Redesigning an antibody against a phycobilisome protein

The target is a phycobilisome protein from Nostocales, possibly a single domain of it: MDDYNQTAKNDFLYERFRYLGKFTPQNYLFNANLQEFSQRVSYLCNLQTLGKISSQDCYEEIELLWQQLTQSFKALGIERKDVNE

The starting antibody Fv, with heavy and light chains each numbered sequentially: VH: QVQLVQSGAEVKKPGSSVKVSCKASGGSDGLYIIGWVRQAPGQGLEWVGSVLPIVDMTNYARKFQGRVTITADKSSNIAYMELTSLRFEDTAVYYCARLLLGPSPSNPGRLVIVEVVWGQGTTVTVSS VL: QSALTQPPSASGSPGQSVTISCTGTYNRAYFFPYVSWYQQHAGKVPKLMIFENSIRPSGVPDRFSGSKSGNTASLTVSGLQAEDEADYYCSSFSALARQQVFGGGTKLTVL

Backbone model:
Amino acid sequence: MDDYNQTAKNDFLYERFRYLGKFTPQNYLFNANLQEFSQRVSYLCNLQTLGKISSQDCYEEIELLWQQLTQSFKALGIERKDVNE
Amino acid sequence: QVQLVQSGAEVKKPGSSVKVSCKASGGSDGLYIIGWVRQAPGQGLEWVGSVLPIVDMTNYARKFQGRVTITADKSSNIAYMELTSLRFEDTAVYYCARLLLGPSPSNPGRLVIVEVVWGQGTTVTVSS
Amino acid sequence: QSALTQPPSASGSPGQSVTISCTGTYNRAYFFPYVSWYQQHAGKVPKLMIFENSIRPSGVPDRFSGSKSGNTASLTVSGLQAEDEADYYCSSFSALARQQVFGGGTKLTVL
């Protein structure tokens, strides 16, 4: 129990994830949201390519995903200067 | 170990409101959200909404938008769900759940639910 | 229309394998290709059995397995035991949206 929680906490706070930018909890969370956004857009692209959803529905779903990412970004209070030197 | 204890059963009239509490005890480390799930008699699980306490961000299922308010008080480790304009079909057991987020094993940049701790449930009965 | 569709029931004899399906719909409803499975005994709280299509949390027996092909996820219970009689729900979760959606549930009966 302690080991899993400590491992998850360490992964959250330290450079064990693929996120290589300036480490803050907010930047880590935004990166996780950004990676999910990218994966969901890619999934929608595949569905549209296969004819499983219309172009209009695909566009509208991506717009919704963008709104969710935007809401997350604003709430996290990301610093403008958050890149590595 | 994390334990979630919810407030007791409620009987409410149509048109009124209910506020259910969910108190966490035990460890609080890690990245988690507090979710609310309801289950009407003989029916399945239905997501109500959530709060991410670290930044006090909420999201509500479309069905409940405008009628539900979810809050969390990190200092007391209590989360609340308030549902207004109650209808007979809101009769259900309401669960709080602590959803621990961790990296996906196949895609470590993405966060997924890796552990869930449930409250015992709060029965809300709407009757006239 | 539910975003995740499950058969309402499934059954098997002790020692056999049973597979429960969960099929996503292609619409504006929230959908994602990664599925979790929950077990709920009558009168009890749900328990997470599988996450990310196929990963078992600590303490879940390896006779519970999950897979996904296309828009259909499957939970397989091998070596069926009496205590496996329960309701099973598939779900999909978004950390981005902080939302979860559940299937309608499948009642598994052990004959």
């Amino acid at each position: 129990m302690d080991d899993y929680n400590q491992t998850a906490k360490n992964d959250f706070l330290y450079e064990r994830f693929r996120y290589l930018g300036k480490f803050t909890p907010q930047n880590y969370l935004f990166n996780a949201n950004l990676q999910e956004f990218s994966q969901r857009v890619s999934y929608l692209c595949n569905l549209q390519t296969l004819g499983k959803i219309s172009s209009q529905d695909c566009y509208e779903e991506i717009e919704l995903l963008w709104q969710q990412l935007t809401q997350s970004f604003k709430a996290l209070g990301i610093e403008r200067k958050d890149v590595n030197e | 170990q994390v334990q979630l204890v919810q407030s007791g059963a409620e009987v409410k009239k149509p048109g009124s409101s209910v506020k259910v509490s969910c108190k966490a005890s035990g460890g609080s480390d890690g990245l988690y959200i507090i979710g609310w799930v309801r289950q009407a008699p003989g029916q399945g699980l239905e997501w109500v909404g959530s709060v991410l306490p670290i930044v006090d961000m909420t999201n509500y299922a479309r069905k409940f938008q405008g009628r539900v308010t979810i809050t969390a008080d990190k200092s007391s480790n209590i989360a609340y769900m308030e549902l207004t304009s109650l209808r007979f079909e809101d009769t259900a057991v309401y669960y709080c759940a602590r959803l621990l987020l961790g990296p996906s094993p196949s895609n470590p940049g993405r966060l997924v639910i890796v552990e869930v701790v449930w409250g015992q449930g709060t029965t809300v009965t709407v009757s006239s | 229309q539910s975003a995740l569709t499950q058969p309402p029931s499934a059954s098997g004899s002790p020692g056999q394998s049973v597979t429960i399906s969960c099929t996503g719909t292609y619409n504006r409803a929230y959908f994602f290709p990664y599925v979790s499975w929950y077990q709920q005994h009558a009168g009890k709280v749900p328990k997470l059995m599988i996450f990310e299509n196929s990963i078992r949390p600590s303490g879940v027996p390896d006779r519970f397995s999950g897979s996904k092909s296309g828009n259909t996820a499957s939970l397989t219970v091998s070596g069926l035991q009496a205590e496996d009689e329960a309701d099973y729900y598939c779900s999909s979760f978004s950390a981005l949206a902080r939302q979860q959606v559940f299937g309608g549930g499948t009642k598994l009966t052990v004959l």

All structures and effects on binding here are computed predictions, not measurements.

1. What do light F31I and A97P do together? Light Phe31 makes a backbone hydrogen bond to target Arg40, and light Ala97 rests against target Gln68. Result: the modelled interface deteriorates. Pro97 keeps the Gln68 contact, while Ile31 meets target Tyr43 but loses the Arg40 bond. A branched side chain may fit worse than a ring, though either mutation could be responsible.

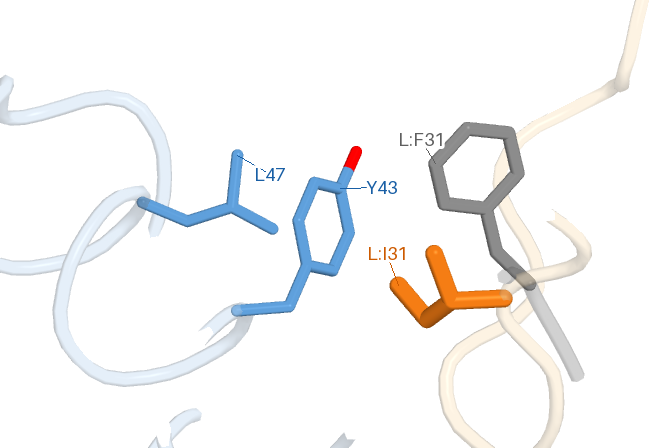
Light F31I beside target Tyr43 and Leu47, with the old side chain gray, the new one orange and target residues blue. Each close-up shows one of several predicted models, with close polar atoms joined by dashes; a bond that most other predictions lack is treated as absent in the text.

2. How about light F31W with L96H? Besides Phe31, this replaces Leu96 of light CDR3, which nestles among target Asn33, Glu36, Phe37, Gln68 and Leu69 and bonds to Glu36 through its backbone. Result: the modelled interface deteriorates sharply, and the antibody cannot be placed reliably. Polar histidine may suit that partly hydrophobic pocket poorly, or tryptophan may be too bulky.

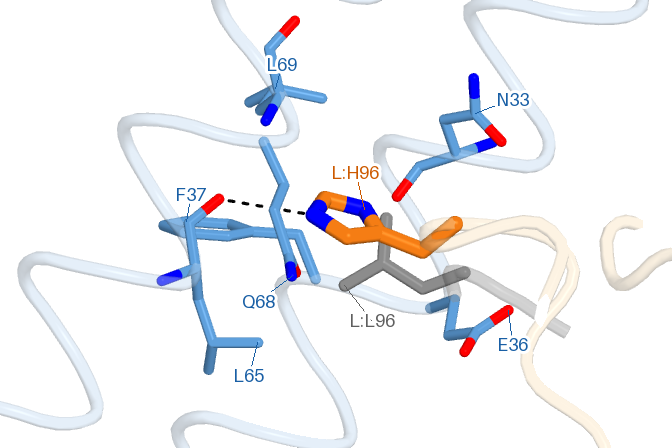
Light L96H among target Asn33, Glu36, Phe37, Leu65, Gln68 and Leu69.

3. What happens with light F32N? Phe32, in light CDR1, has no consistent contact with the target. Result: this variant's modelled interface deteriorates. Asn32 only grazes target Arg40. The contacts offer little explanation, though the ring may have supported its own loop.

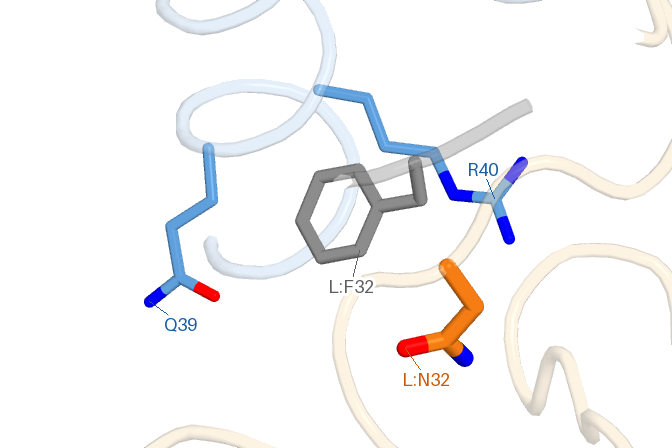
Light F32N near target Gln39 and Arg40.

4. What does light A95P change? Ala95, in light CDR3, hydrogen-bonds to target Glu36 through its backbone. Result: a large deterioration of the modelled interface, with no dependable binding arrangement. Proline lacks a backbone NH and restricts the loop's shape, so it probably disrupts the grip on Glu36.

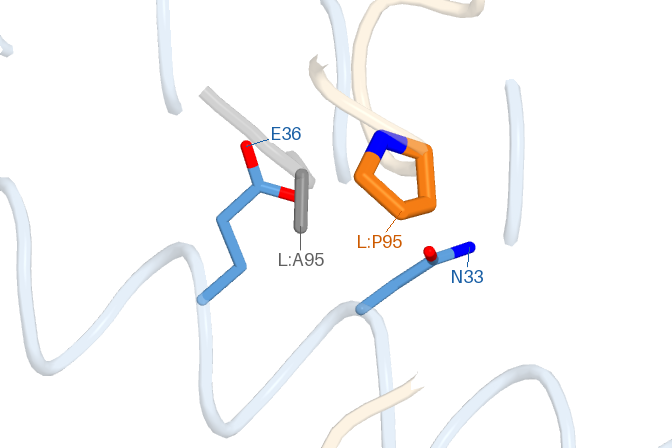
Light A95P beside target Asn33 and Glu36.

5. What comes of heavy R110I with light Y26D? Arg110, in heavy CDR3, lies against target Glu36 and hydrogen-bonds to Gln39, while light Tyr26 makes no lasting contact. Result: the modelled interface holds roughly level. Ile110 touches target Gln35, Glu36 and Gln39, and Asp26 stays unengaged. Nonpolar contact may make up for the lost hydrogen bond.

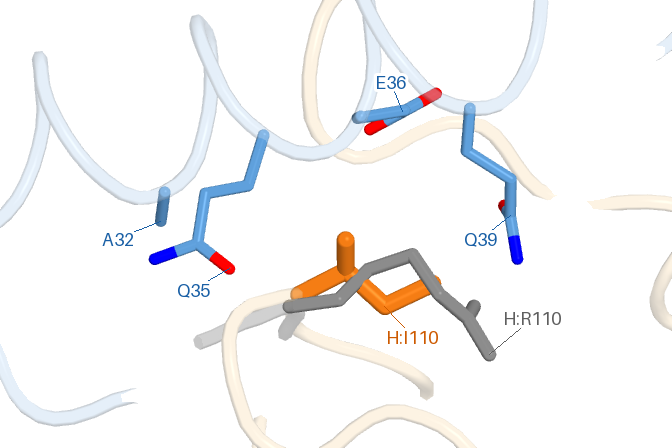
Heavy R110I with target Ala32, Gln35, Glu36 and Gln39.

6. How does heavy L111A fare? Leu111 sits against target Tyr28 and Ala32. Result: little changes in the quality of the modelled interface. Alanine hardly reaches either residue, the antibody shifts, and heavy Arg110 lets go of target Glu36 and Gln39. These contacts appear dispensable.

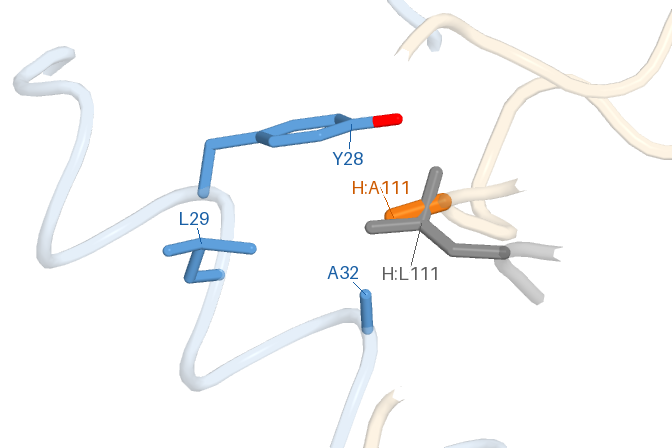
Heavy L111A near target Tyr28, Leu29 and Ala32.

7. What is the effect of heavy L31K? Leu31, in heavy CDR1, contacts target Phe12 and Leu29. Result: the modelled interface deteriorates. Lysine merely brushes Phe12 and loses Leu29, probably because a charged tip is a poor partner for these hydrophobic residues.

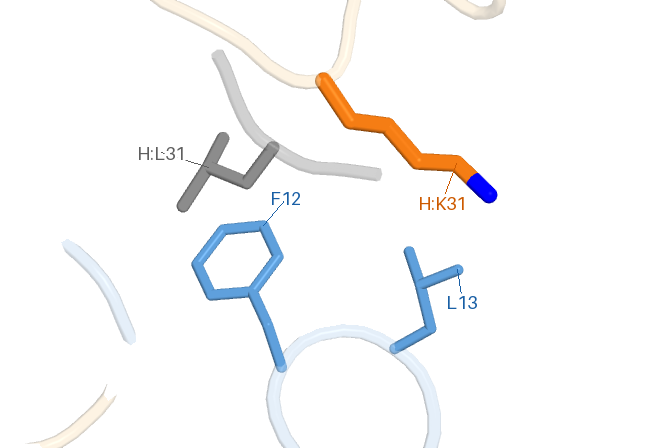
Heavy L31K near target Phe12 and Leu13, with the old binder overlaid on the new pose.

8. Where does light A29Q lead? Ala29, in light CDR1, has no regular partner on the target. Result: the modelled interface is about as good as before. Gln29 gains a hydrogen bond involving the backbone with target Glu61, which may be worth little if water can compete for it. The starting sequence remains the best design so far.

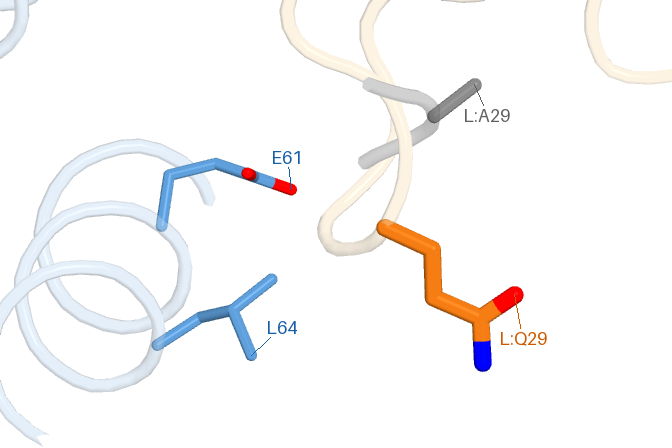
Light A29Q beside target Glu61 and Leu64.

9. What about heavy R110G with L111F? Arg110 engages target Glu36 and Gln39, and Leu111 covers Tyr28 and Ala32. Result: the pair makes the modelled interface deteriorate. The antibody shifts, Phe111 keeps leucine's partners, and Gly110 only skims target Gln35. Since isoleucine is tolerated at 110, glycine's missing bulk or added flexibility may be the cost, but the larger ring could also contribute.

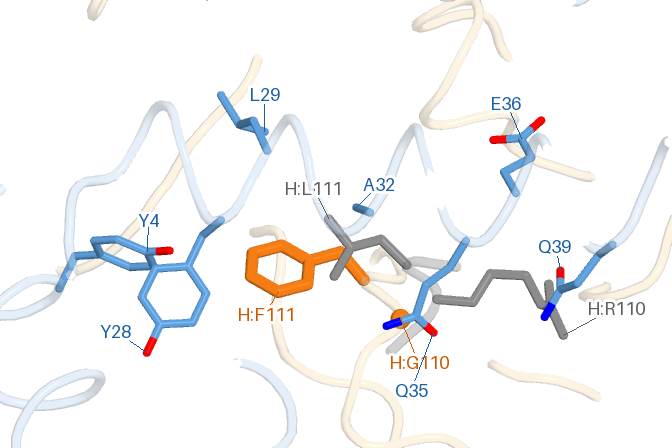
Heavy R110G and L111F with target Tyr28, Ala32, Gln35, Glu36 and Gln39.

10. How do heavy D29E and light L96R combine? Heavy Asp29 forms a salt bridge with target Lys9, and light Leu96 occupies the pocket by target Phe37 and Leu69. Result: the modelled interface deteriorates severely, leaving the antibody's position uncertain. The salt bridge also vanishes in variants that hold level, so a charge in the leucine's pocket is the likelier cause, although it is not tested alone.

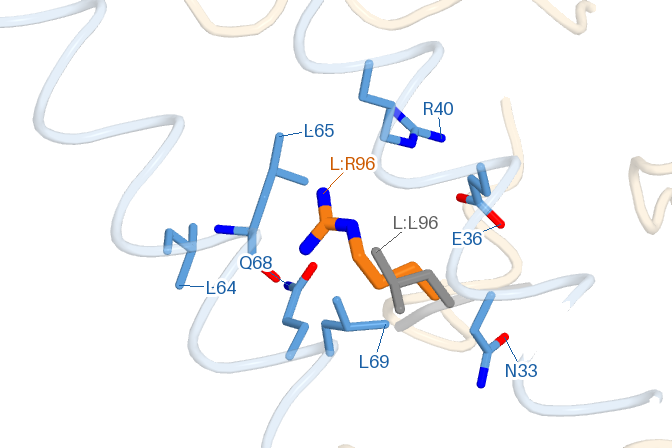
Light L96R, overlaid on the earlier design's pose, among target residues including Asn33, Glu36, Leu65 and Leu69.

11. What follows from light A29F with F31Y? Ala29 makes no stable contact, and Phe31 has its backbone bond to target Arg40. Result: the modelled interface improves, and both mutations carry forward into the new best design so far. The antibody shifts, and Phe29 reaches target Ile53 and Glu61. Tyr31 keeps the bond and lies against target Gln39, Arg40 and Tyr43. Broader aromatic contact plausibly helps, though the credit cannot be divided.

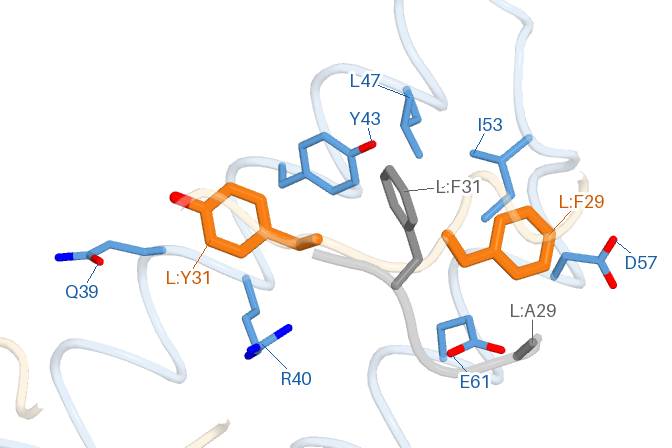
Light A29F and F31Y with target residues including Gln39, Arg40, Tyr43, Ile53 and Glu61.

12. What does heavy I54L do? Ile54, in heavy CDR2, makes only glancing contact with target Pro25 and Leu29. Result: the modelled interface improves, so this variant becomes the best design so far. Leu54 settles against target Pro25 and Gln26. Leucine is the same size but branches farther from the backbone, which probably fits this surface better.

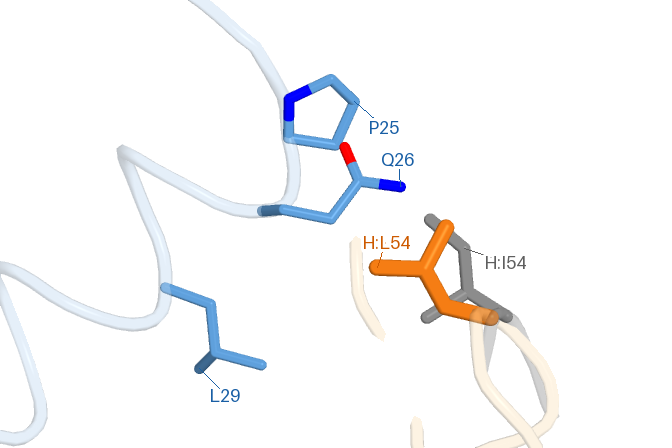
Heavy I54L beside target Pro25, Gln26 and Leu29.

13. How does light F93P play out? Phe93, in light CDR3, only just reaches target Arg40. Result: the modelled interface deteriorates. Pro93 finds no consistent partner, the antibody moves, and heavy Leu54 loses target Pro25 and Gln26. Proline may reshape the loop and so tilt the whole antibody.

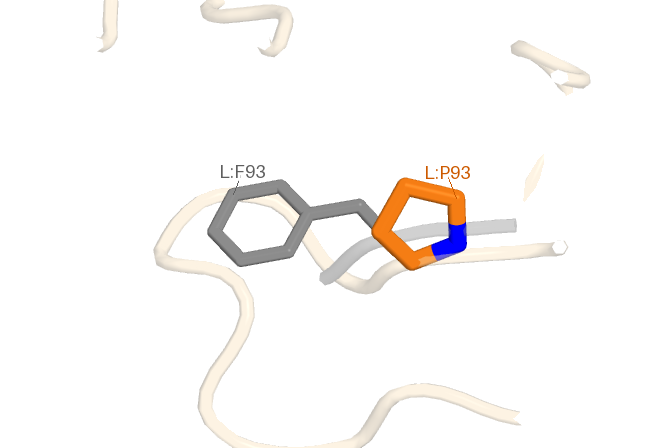
Light F93P, with the old binder overlaid on the new pose and no target residue close enough to draw.

14. What about heavy G30I with L31I? Gly30 has no persistent contact, and Leu31 now leans on target Tyr28. Result: the modelled interface is essentially no better or worse. Ile30 stays unengaged, while Ile31 touches target Phe12, Tyr28 and Leu29. Unlike lysine, isoleucine preserves the hydrophobic character this spot seems to prefer.

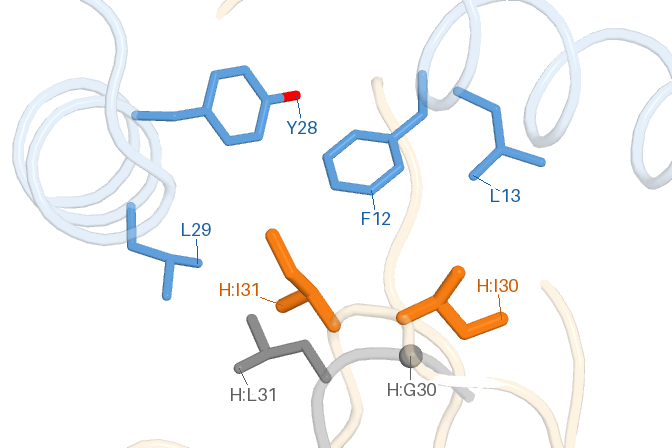
Heavy G30I and L31I near target Phe12, Leu13, Tyr28 and Leu29.

15. What do heavy M57F and light A95L bring? Heavy Met57 rests on target Ser72 and Ala75, and light Ala95 bonds to Glu36. Result: the modelled interface stays about level. Phe57 adds target Gln71, and Leu95 adds target Leu29 and Asn33 while keeping the backbone bond. Both sites apparently have room, but the extra contact brings no clear predicted gain.

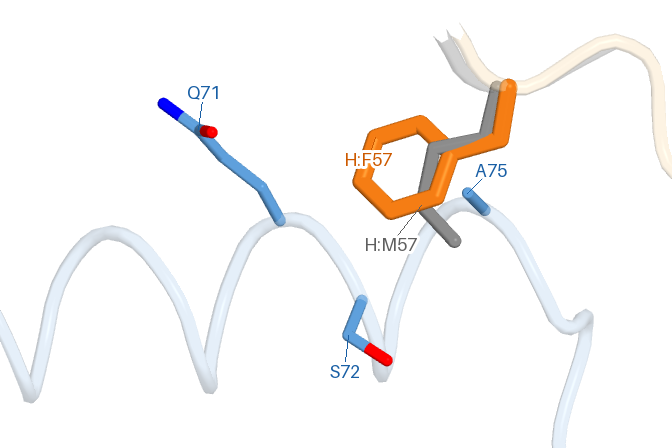
Heavy M57F with target Gln71, Ser72 and Ala75, the old binder overlaid on the new pose.

16. What happens with light Y30R and Y31T? Tyr30 lightly touches target Tyr43, while Tyr31 lies against Arg40 and Tyr43 and bonds to Arg40. Result: the modelled interface deteriorates steeply. Arg30 only brushes target Glu61 and Leu64, and Thr31 retains Tyr43 alone. The lost Arg40 bond echoes the isoleucine variant, suggesting that 31 needs a ring, though the change at 30 may matter too.

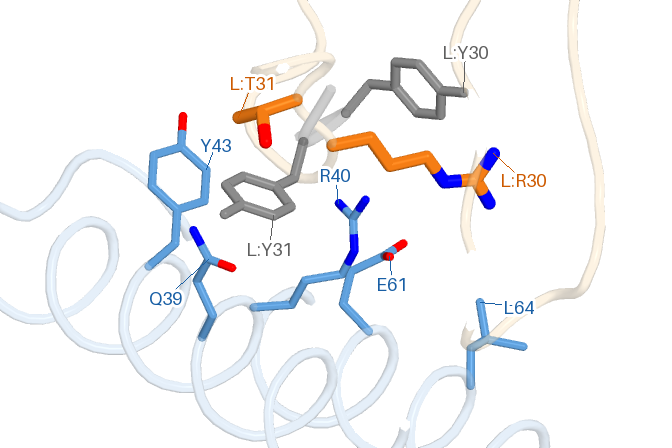
Light Y30R and Y31T near target Gln39, Arg40, Tyr43, Glu61 and Leu64.

17. What is the effect of heavy L54H? Leu54 sits against target Pro25 and Gln26. Result: a large deterioration in the modelled interface. His54 makes no sustained contact, the antibody shifts, and heavy Leu111 loses target Tyr28. A flat, polar ring probably cannot reproduce leucine's nonpolar fit.

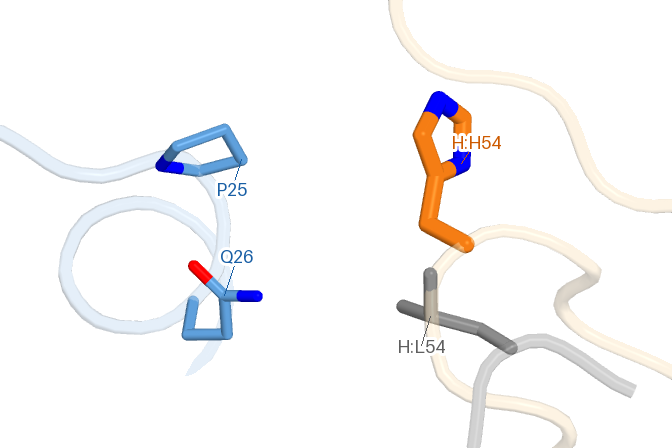
Heavy L54H beside target Pro25 and Gln26.

The best design overall is variant 12, carrying light A29F, light F31Y and heavy I54L. Its modelled interface is far better than the starting one, although the prediction is only moderately confident.

Its sequence is: VH: QVQLVQSGAEVKKPGSSVKVSCKASGGSDGLYIIGWVRQAPGQGLEWVGSVLPLVDMTNYARKFQGRVTITADKSSNIAYMELTSLRFEDTAVYYCARLLLGPSPSNPGRLVIVEVVWGQGTTVTVSS VL: QSALTQPPSASGSPGQSVTISCTGTYNRFYYFPYVSWYQQHAGKVPKLMIFENSIRPSGVPDRFSGSKSGNTASLTVSGLQAEDEADYYCSSFSALARQQVFGGGTKLTVL

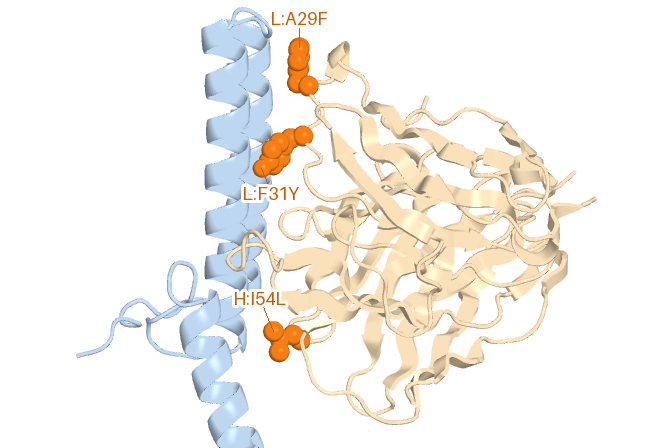
The whole final complex, with the target pale blue, the binder pale orange and side chains that differ from the start as orange spheres.

So what does this target want? The predictions favor light CDR3 holding target Glu36 through Ser94 and the backbones of Ala95 and Leu96, with that leucine tucked beside target Phe37 and Leu69. In light CDR1 they favor aromatics, gained as a pair: Phe29 against target Leu47, Ile53 and Asp57, and Tyr31 against Arg40 and Tyr43. On the heavy chain they favor leucine at 54, against target Pro25 and Gln26, and a hydrophobic side chain at 31, near target Tyr28. Heavy 57, 110 and 111 also make contact but tolerate some substitutions.

The predictions argue against proline at light 93 or 95, asparagine at light 32, lysine at heavy 31 and histidine at heavy 54. On the weaker evidence of paired mutations, they also discourage glycine at heavy 110, isoleucine or threonine at light 31, and polar or charged side chains at light 96.